# Mutations in a minibinder against pyridoxamine 5'-phosphate oxidase

The target is pyridoxamine 5'-phosphate oxidase from Mycolicibacterium.

Target sequence: MGSVSDMPMPETVLTFLRKPNPAVMATVTSDGRPVSVATWYLIEDDGLLTLCMNDDRARLKHLQNNGQVSLTVLAAEDFGTHISVQGHVVSISPDEGLADIDRLSQHFLGKDYPARDRPLVTVHVEIDRWFGWSGGRPLQY

Starting binder sequence: SDFDPSEFDLKPGTLIYRLYLGVQALQAILAQAEEDGNEELAQATERELDKVIALMRRGDATEEEVKAMMRQVVPVINEFIMANA

Modelled complex:
């Protein structure tokens, strides 16, 4: 059974999140329905998450209305470990010059983001709590 | 694909459960790719989904085979994310 843990996250958890592991983001509609989508993310040195998306995405509208967000990150090599974080949006701003999506694209694909004309936004999330699983057991530190 | 999770003993920590997580990810991507009219991604996703399900139905996948399969799933996830950013 996973244990929900308060901040700060241990270095082992941060090391896992710094790898290009695939993730699923959950947002909440105005009437309370959960919606999830695969996404890229970066964990910043100050502990914030960076997300980036086109300005027309439904998930952006959800976050503008309800800033509660969950991100589940799965070990890329085998899906044998996952870390979930719960947090809230602290800023939404244009991705000027596509700098943030390029950081994400370099991290996950090893190249700059190819579509240069899309109006992207950067979302920063403050993480409130975390939990994880490995080998069928909750992660504890 | 006609996937029925009830035909499997899906316990967290097992190899079959890891494959099941791959199925769930690919099913979500397939649904979105079809909604978006992204036929190339939908076809690539369906091909990988069929492979994962076939490995699950075999019932005796090794850890090495599961890892190899998940390494094939991750590029489909990244292609989806790139297209859907």
């Amino acid at each position: 059974m996973g244990s929900v843990s308060d901040m700060p996250m241990p270095e082992t958890v941060l090391t896992f999140l710094r790898k290009p592991n695939p993730a699923v983001m959950a947002t909440v509609t105005s009437d309370g329905r959960p919606v999830s989508v695969a996404t890229w993310y970066l964990i910043e040195d100050d502990g914030l998450l960076t997300l980036c998306m086109n300005d027309d995405r439904a998930r952006l509208k959800h976050l503008q209305n309800n800033g509660q967000v969950s991100l589940t990150v799965l070990a890329a090599e085998d899906f044998g470990t996952h870390i979930s974080v719960q947090g809230h949006v602290v800023s939404i701003s244009p991705d000027e010059g596509l700098a943030d999506i390029d950081r994400l694209s370099q991290h996950f694909l090893g190249k700059d983001y190819p579509a240069r004309d899309r109006p992207l936004v950067t979302v920063h999330v403050e993480i409130d709590r975390w939990f994880g699983w490995s080998g069928g057991r909750p992660l504890q530190y | 694909s006609d996937f029925d999770p009830s035909e499997f003993d899906l316990k967290p920590g097992t190899l079959i459960y890891r494959l099941y997580l791959g199925v769930q990810a690919l099913q979500a991507i397939l649904a979105q790719a079809e909604e978006d009219g992204n036929e190339e991604l939908a076809q690539a996703t369906e091909r990988e989904l069929d492979k994962v399900i076939a490995l699950m139905r075999r019932g005796d996948a090794t850890e090495e085979e599961v890892k190899a399969m998940m390494r094939q799933v991750v590029p489909v996830i990244n292609e989806f994310i790139m297209a859907n950013a």

Every structure and every change in binding described here is a computed prediction, not a measurement.

## A85Q

The binder's last residue, A85, lies just beyond its third helix, where it rests against target Y113 and forms a backbone hydrogen bond with target N54. Replacing it with glutamine leaves predicted affinity about the same, and the starting sequence remains the best design so far.

Q85 keeps those contacts, reaches target W40 and I101, and adds hydrogen bonds, including one to the backbone of target C52. The cost of placing a polar amide among largely nonpolar side chains may cancel the gain.

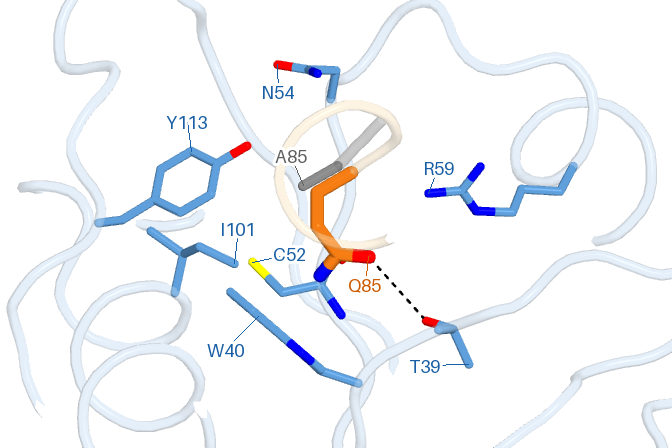
A85Q near target W40, C52, N54, I101 and Y113, with the old side chain in gray, the new one in orange and target residues in blue. Here and below, any dashes link polar atoms that lie close in one sampled model; the text goes by what most predictions agree on, which may be fewer bonds.

## I81L and N84E

In the binder's third helix, I81 sits against target A38, T39 and W40, while N84 makes backbone hydrogen bonds with target R57 and R59. The variant combining I81L and N84E is predicted to bind far more weakly and is dropped.

Its position on the target is too uncertain for contacts to be read. Leucine branches differently from isoleucine and may fit poorly, but the glutamate could equally be responsible.

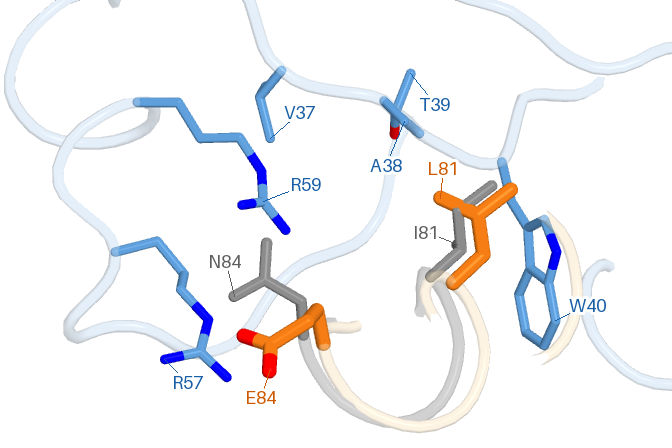
I81L and N84E with target A38, T39, W40, R57 and R59.

## N78I

Binder N78, also in the third helix, hydrogen-bonds to target W40 and touches target L109. With isoleucine here, predicted affinity is much lower, and the asparagine stays.

The variant has no reliable modelled placement. Isoleucine is similar in size to asparagine but has no polar group, so the missing hydrogen bond is a plausible cause.

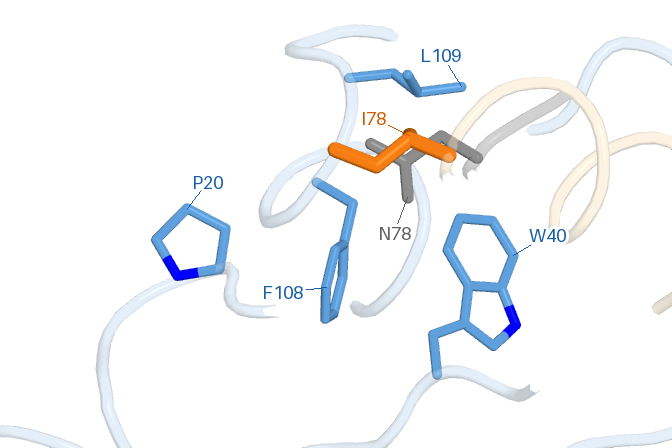
N78I beside target W40, F108 and L109.

## N78S and A83V

This variant puts serine in place of binder N78, the partner of target W40, and valine in place of binder A83, which only grazes target R57 and R118. Together the mutations are predicted to weaken binding greatly, and neither is kept.

Again the complex cannot be modelled with confidence. Serine can form hydrogen bonds but may be too short to stand in for asparagine. Valine, which is less suited to a helix than alanine, may also contribute.

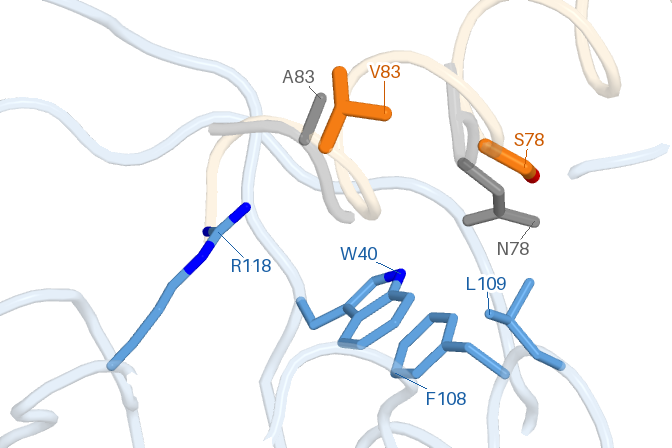
N78S and A83V with target W40, F108, L109 and R118.

## N78F

Here an aromatic ring replaces the amide of binder N78, between target W40 and L109. Predicted affinity is lower, so the starting design stands.

F78 lies against target N21, P22, F108 and L109, but the hydrogen bond to W40 is gone. The extra packing may explain why the loss is smaller than with isoleucine. All three substitutions are consistent with a need for asparagine's particular polar contact.

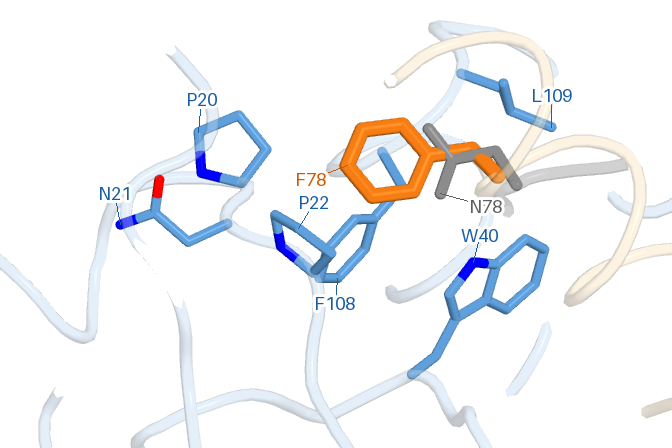
N78F among target N21, P22, W40, F108 and L109.

## N84Q and A85F

Both mutations fall at the binder's tip, where the backbone of N84 bonds to target R57 and R59 and A85 meets target N54 and Y113. The variant is predicted to bind more weakly and is set aside.

F85 touches target W40, C52, I101 and Y113 and retains the backbone bond to N54. Q84 keeps the bond to R57 but loses the one to R59. A rigid ring may crowd the site and shift the chain end, although its effect cannot be separated from that of the glutamine.

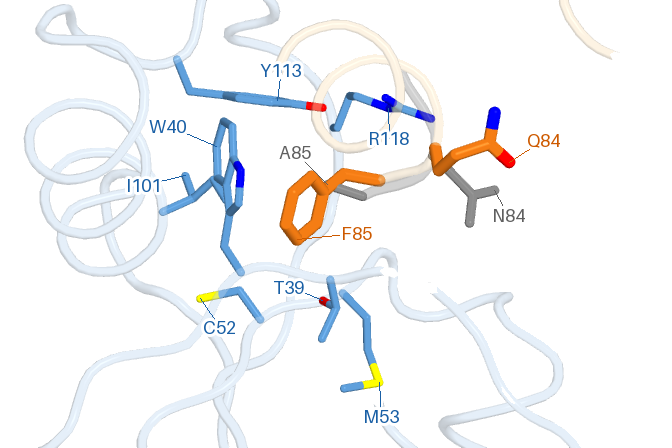
N84Q and A85F near target W40, C52, I101, Y113 and R118.

## L21Y

L21, in the binder's first helix, leans on target F79. A tyrosine at this position makes no appreciable difference to predicted binding, and leucine is retained.

Y21 meets the same phenylalanine and finds no additional partner. Either side chain apparently supplies enough nonpolar surface for this contact.

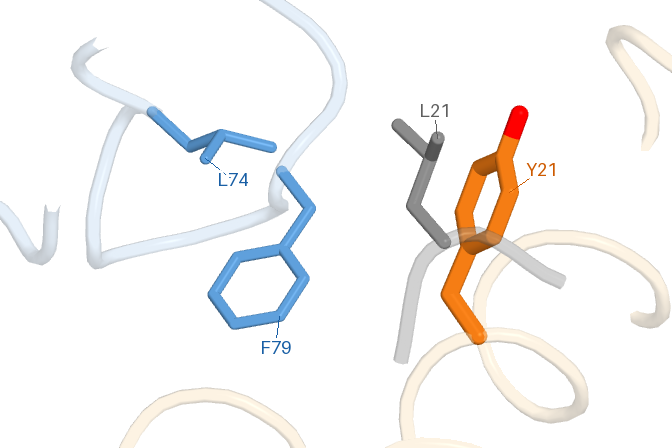
L21Y next to target L74 and F79.

## A85I

Isoleucine now replaces the binder's terminal alanine, next to target N54 and Y113. The mutation is predicted to strengthen binding, and this variant becomes the best design so far.

I85 nestles among target W40, M53, I101, Y113 and L120, while its backbone bonds to N54, R57 and R59. A medium-sized aliphatic side chain probably fills this hydrophobic pocket without the polarity of glutamine or the bulk of phenylalanine. Glutamine made similar backbone bonds, which points to the side chain as the source of the gain.

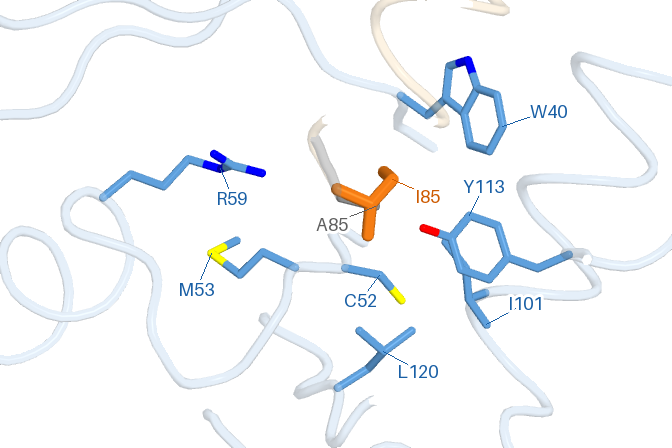
A85I among target W40, M53, R59, I101, Y113 and L120.

## V66F and I77E

Two residues of the binder's third helix change here: V66, which brushes target E77, and I77, which lightly touches target P22 and F79. Predicted affinity is far lower for V66F with I77E, and both are discarded.

F66 presses on target E77, and the new glutamate still makes little contact. Binder R18 and M70 lose their packing against target D78, as does binder K67 against target E77. The larger ring may displace this acidic loop, or a charge may be unwelcome beside target P22 and F79.

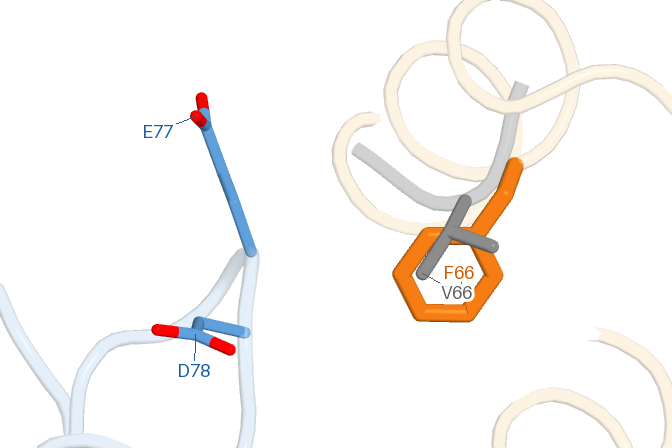
V66F near target E77 and D78.

## P75A

Binder P75 lies within the third helix and has no lasting contact with the target. The alanine variant is predicted to bind more tightly, so P75A joins A85I in the best design so far.

A75 does not engage the target either. Its binder neighbor V74, however, gains contact with target F79, while target D78 loses its salt bridge to binder R18 and its contact with binder M70. Proline lacks the backbone NH that helical hydrogen bonding requires, so alanine probably regularizes the helix that carries most of the interface.

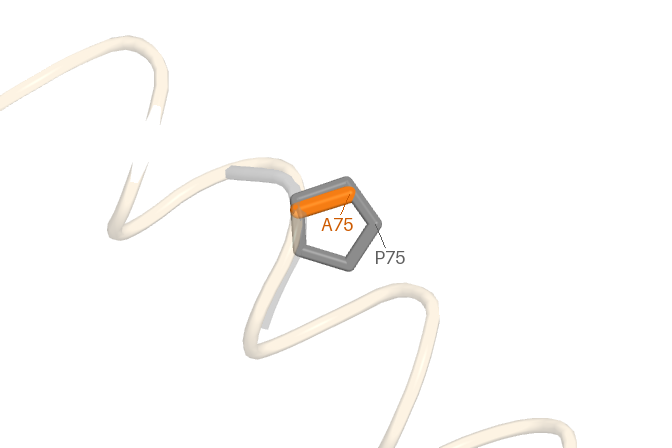
P75A, with no target residue close enough to be drawn.

## E34R and N38D

Neither E34, in the binder's first helix, nor N38, in the following loop, is in steady contact with the target. Changing them to arginine and aspartate leaves predicted affinity essentially unchanged, and the pair is not adopted.

The new side chains also stay clear of the target, where their charges presumably matter little.

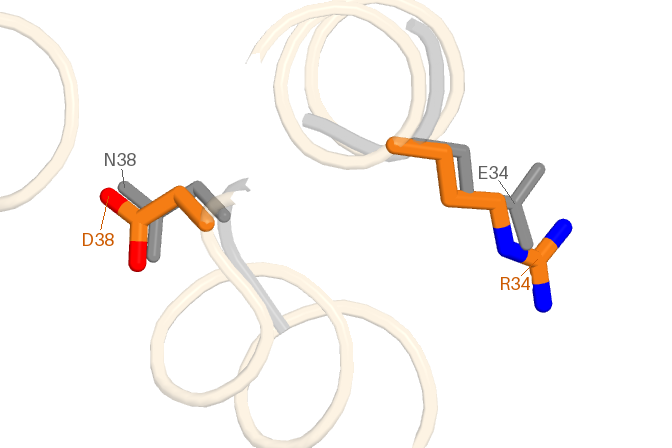
E34R and N38D, with no target residue near enough to show.

## M69T

Binder M69 belongs to the third helix but has no consistent partner on the target. The threonine variant is predicted to bind about as well, and methionine stays.

T69 likewise makes no steady contact, so this part of the helix seems to tolerate a smaller, more polar residue.

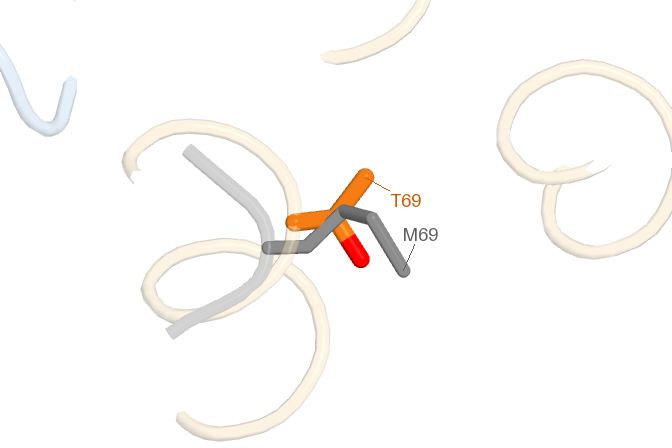
M69T, with no target residue within drawing range.

## V74Y

In the best design so far, binder V74 fits against target P22, A76 and F79. Tyrosine is predicted to weaken binding sharply and is rejected.

Y74 still touches P22 and A76 and adds a hydrogen bond to the backbone of target P20, but it loses F79. The ring is probably too large for the space that valine fills, and the new hydrogen bond does not appear to compensate.

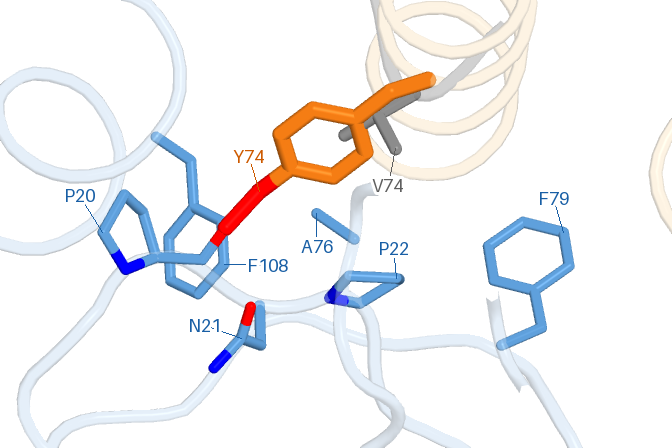
V74Y with target P20, P22, A76 and F79.

## I16T and L49M

Binder I16 and L49 lie in the first and second helices, and neither makes a persistent target contact. With I16T and L49M together, predicted affinity is higher, and both are carried into the best design so far.

The new residues stay off the interface too, so contacts do not explain the gain. An effect on the binder's own fold is possible, but neither mutation can be credited alone.

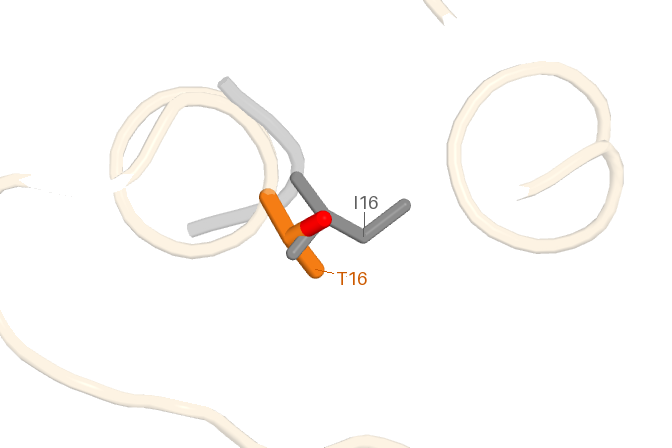
I16T, with no target residue close enough to appear.

## V73L and V74I

Binder V73 touches target F79, and the adjacent V74 touches target P22, A76 and F79. Enlarging them to leucine and isoleucine gives a variant predicted to bind much more weakly, so both valines remain.

The new side chains keep the same partners, but binder I77 loses contact with target F79. Even a little added bulk may disturb the fit around this ring. That would agree with V74Y, although V73L could account for some or all of the loss here.

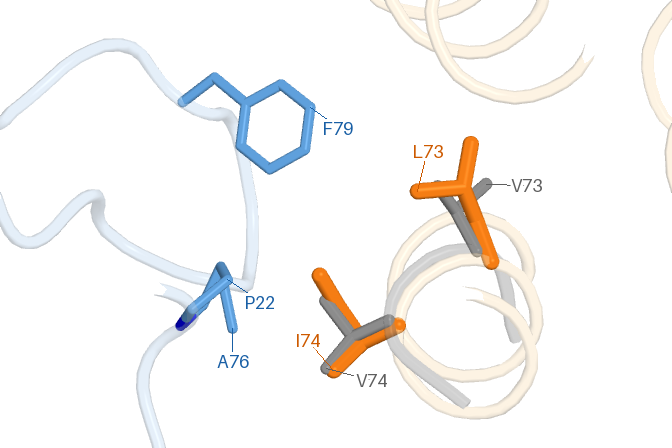
V73L and V74I against target P22, A76 and F79.

## M70L

M70, in the binder's third helix, now lies against target E77 and F79. Leucine at this position lowers predicted affinity and is not kept.

L70 touches target E77 and D78 but no longer F79, while binder I77 gains contact with target P22. Leucine is hydrophobic, yet it is shorter than methionine and branched, and it probably cannot reach the aromatic ring in the same way.

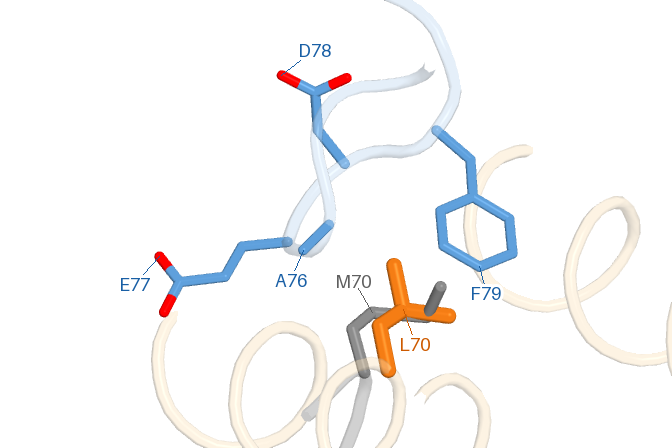
M70L beside target A76, E77, D78 and F79.

## M70Q

Glutamine is the next replacement for binder M70 and its contacts with target E77 and F79. This mutation is also predicted to weaken binding, leaving methionine in place.

Q70 retains only E77, and a new hydrogen bond from binder R18 to the backbone of that target residue does not seem to make up the difference. Both substitutions lose F79, suggesting that position 70 needs length and nonpolar character together.

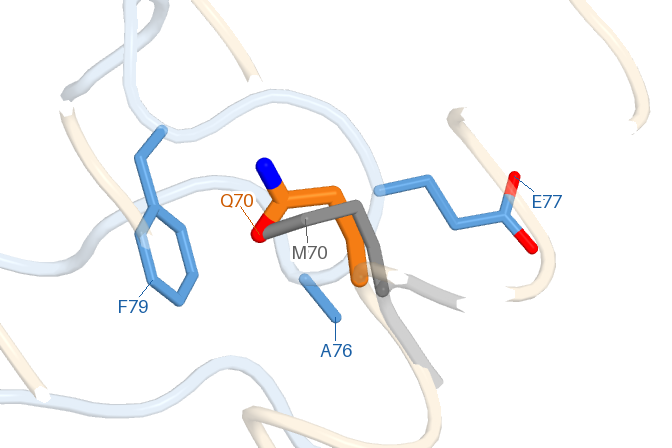
M70Q beside target A76, E77 and F79.

## T16L and Q24L

T16 and Q24 sit in the binder's first helix, without steady target contacts. Leucine at both positions has little effect on predicted affinity, and neither mutation is retained.

The leucines also remain away from the target. This hints that threonine is not essential at position 16, though the accompanying Q24L could mask an effect.

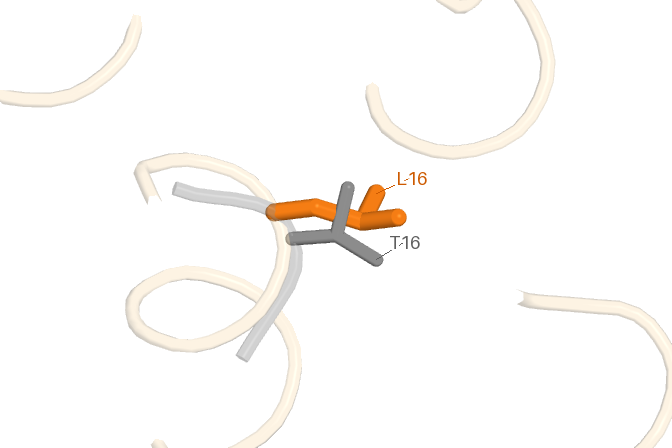
T16L, with no target residue near enough to be drawn.

## The final design

The best design overall carries I16T, L49M, P75A and A85I. It is predicted to bind far more tightly than the starting design, and its interface is modelled with confidence.

Final binder sequence: SDFDPSEFDLKPGTLTYRLYLGVQALQAILAQAEEDGNEELAQATEREMDKVIALMRRGDATEEEVKAMMRQVVAVINEFIMANI

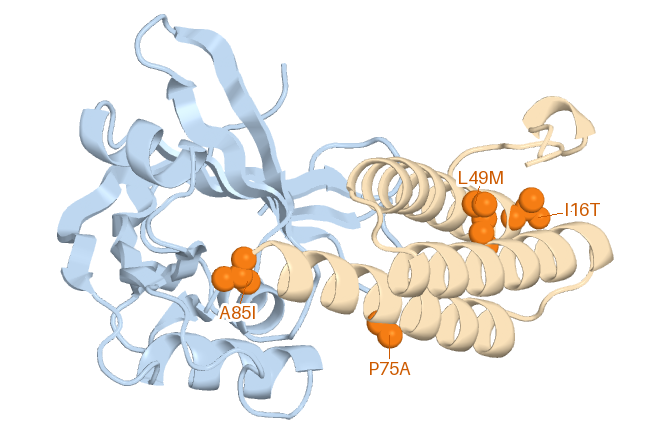
The final complex, with the target in pale blue, the binder in pale orange and the side chains that differ from the start as orange spheres.

## What the target favors

The predictions favor a binder whose third helix, free of the proline at position 75, ends with an isoleucine at 85 in the pocket formed by target W40, M53, I101, Y113 and L120. The chain end also makes backbone hydrogen bonds with target N54, R57 and R59. Binder N78 supplies a hydrogen bond to target W40, and none of the variants replacing it matches its predicted affinity. Binder I81 and M82 add nonpolar packing around the same tryptophan, though neither is varied alone.

Target F79 anchors a second hydrophobic patch. Here the predictions favor a long, flexible methionine at binder position 70, compact valines at 73 and 74, and isoleucine at 77, with either leucine or tyrosine at 21. At the edge of the final modelled interface, binder R18 and R71 form salt bridges with target D78 and E77, respectively.

The predictions argue against removing the amide at 78, adding bulk around 74, or making 70 shorter or polar. The pairs I81L with N84E, N84Q with A85F, and V66F with I77E are also disfavored, with the responsible mutation unresolved in each. Additional contacts alone do not ensure higher predicted affinity: the side chain must suit the shape and polarity of its site.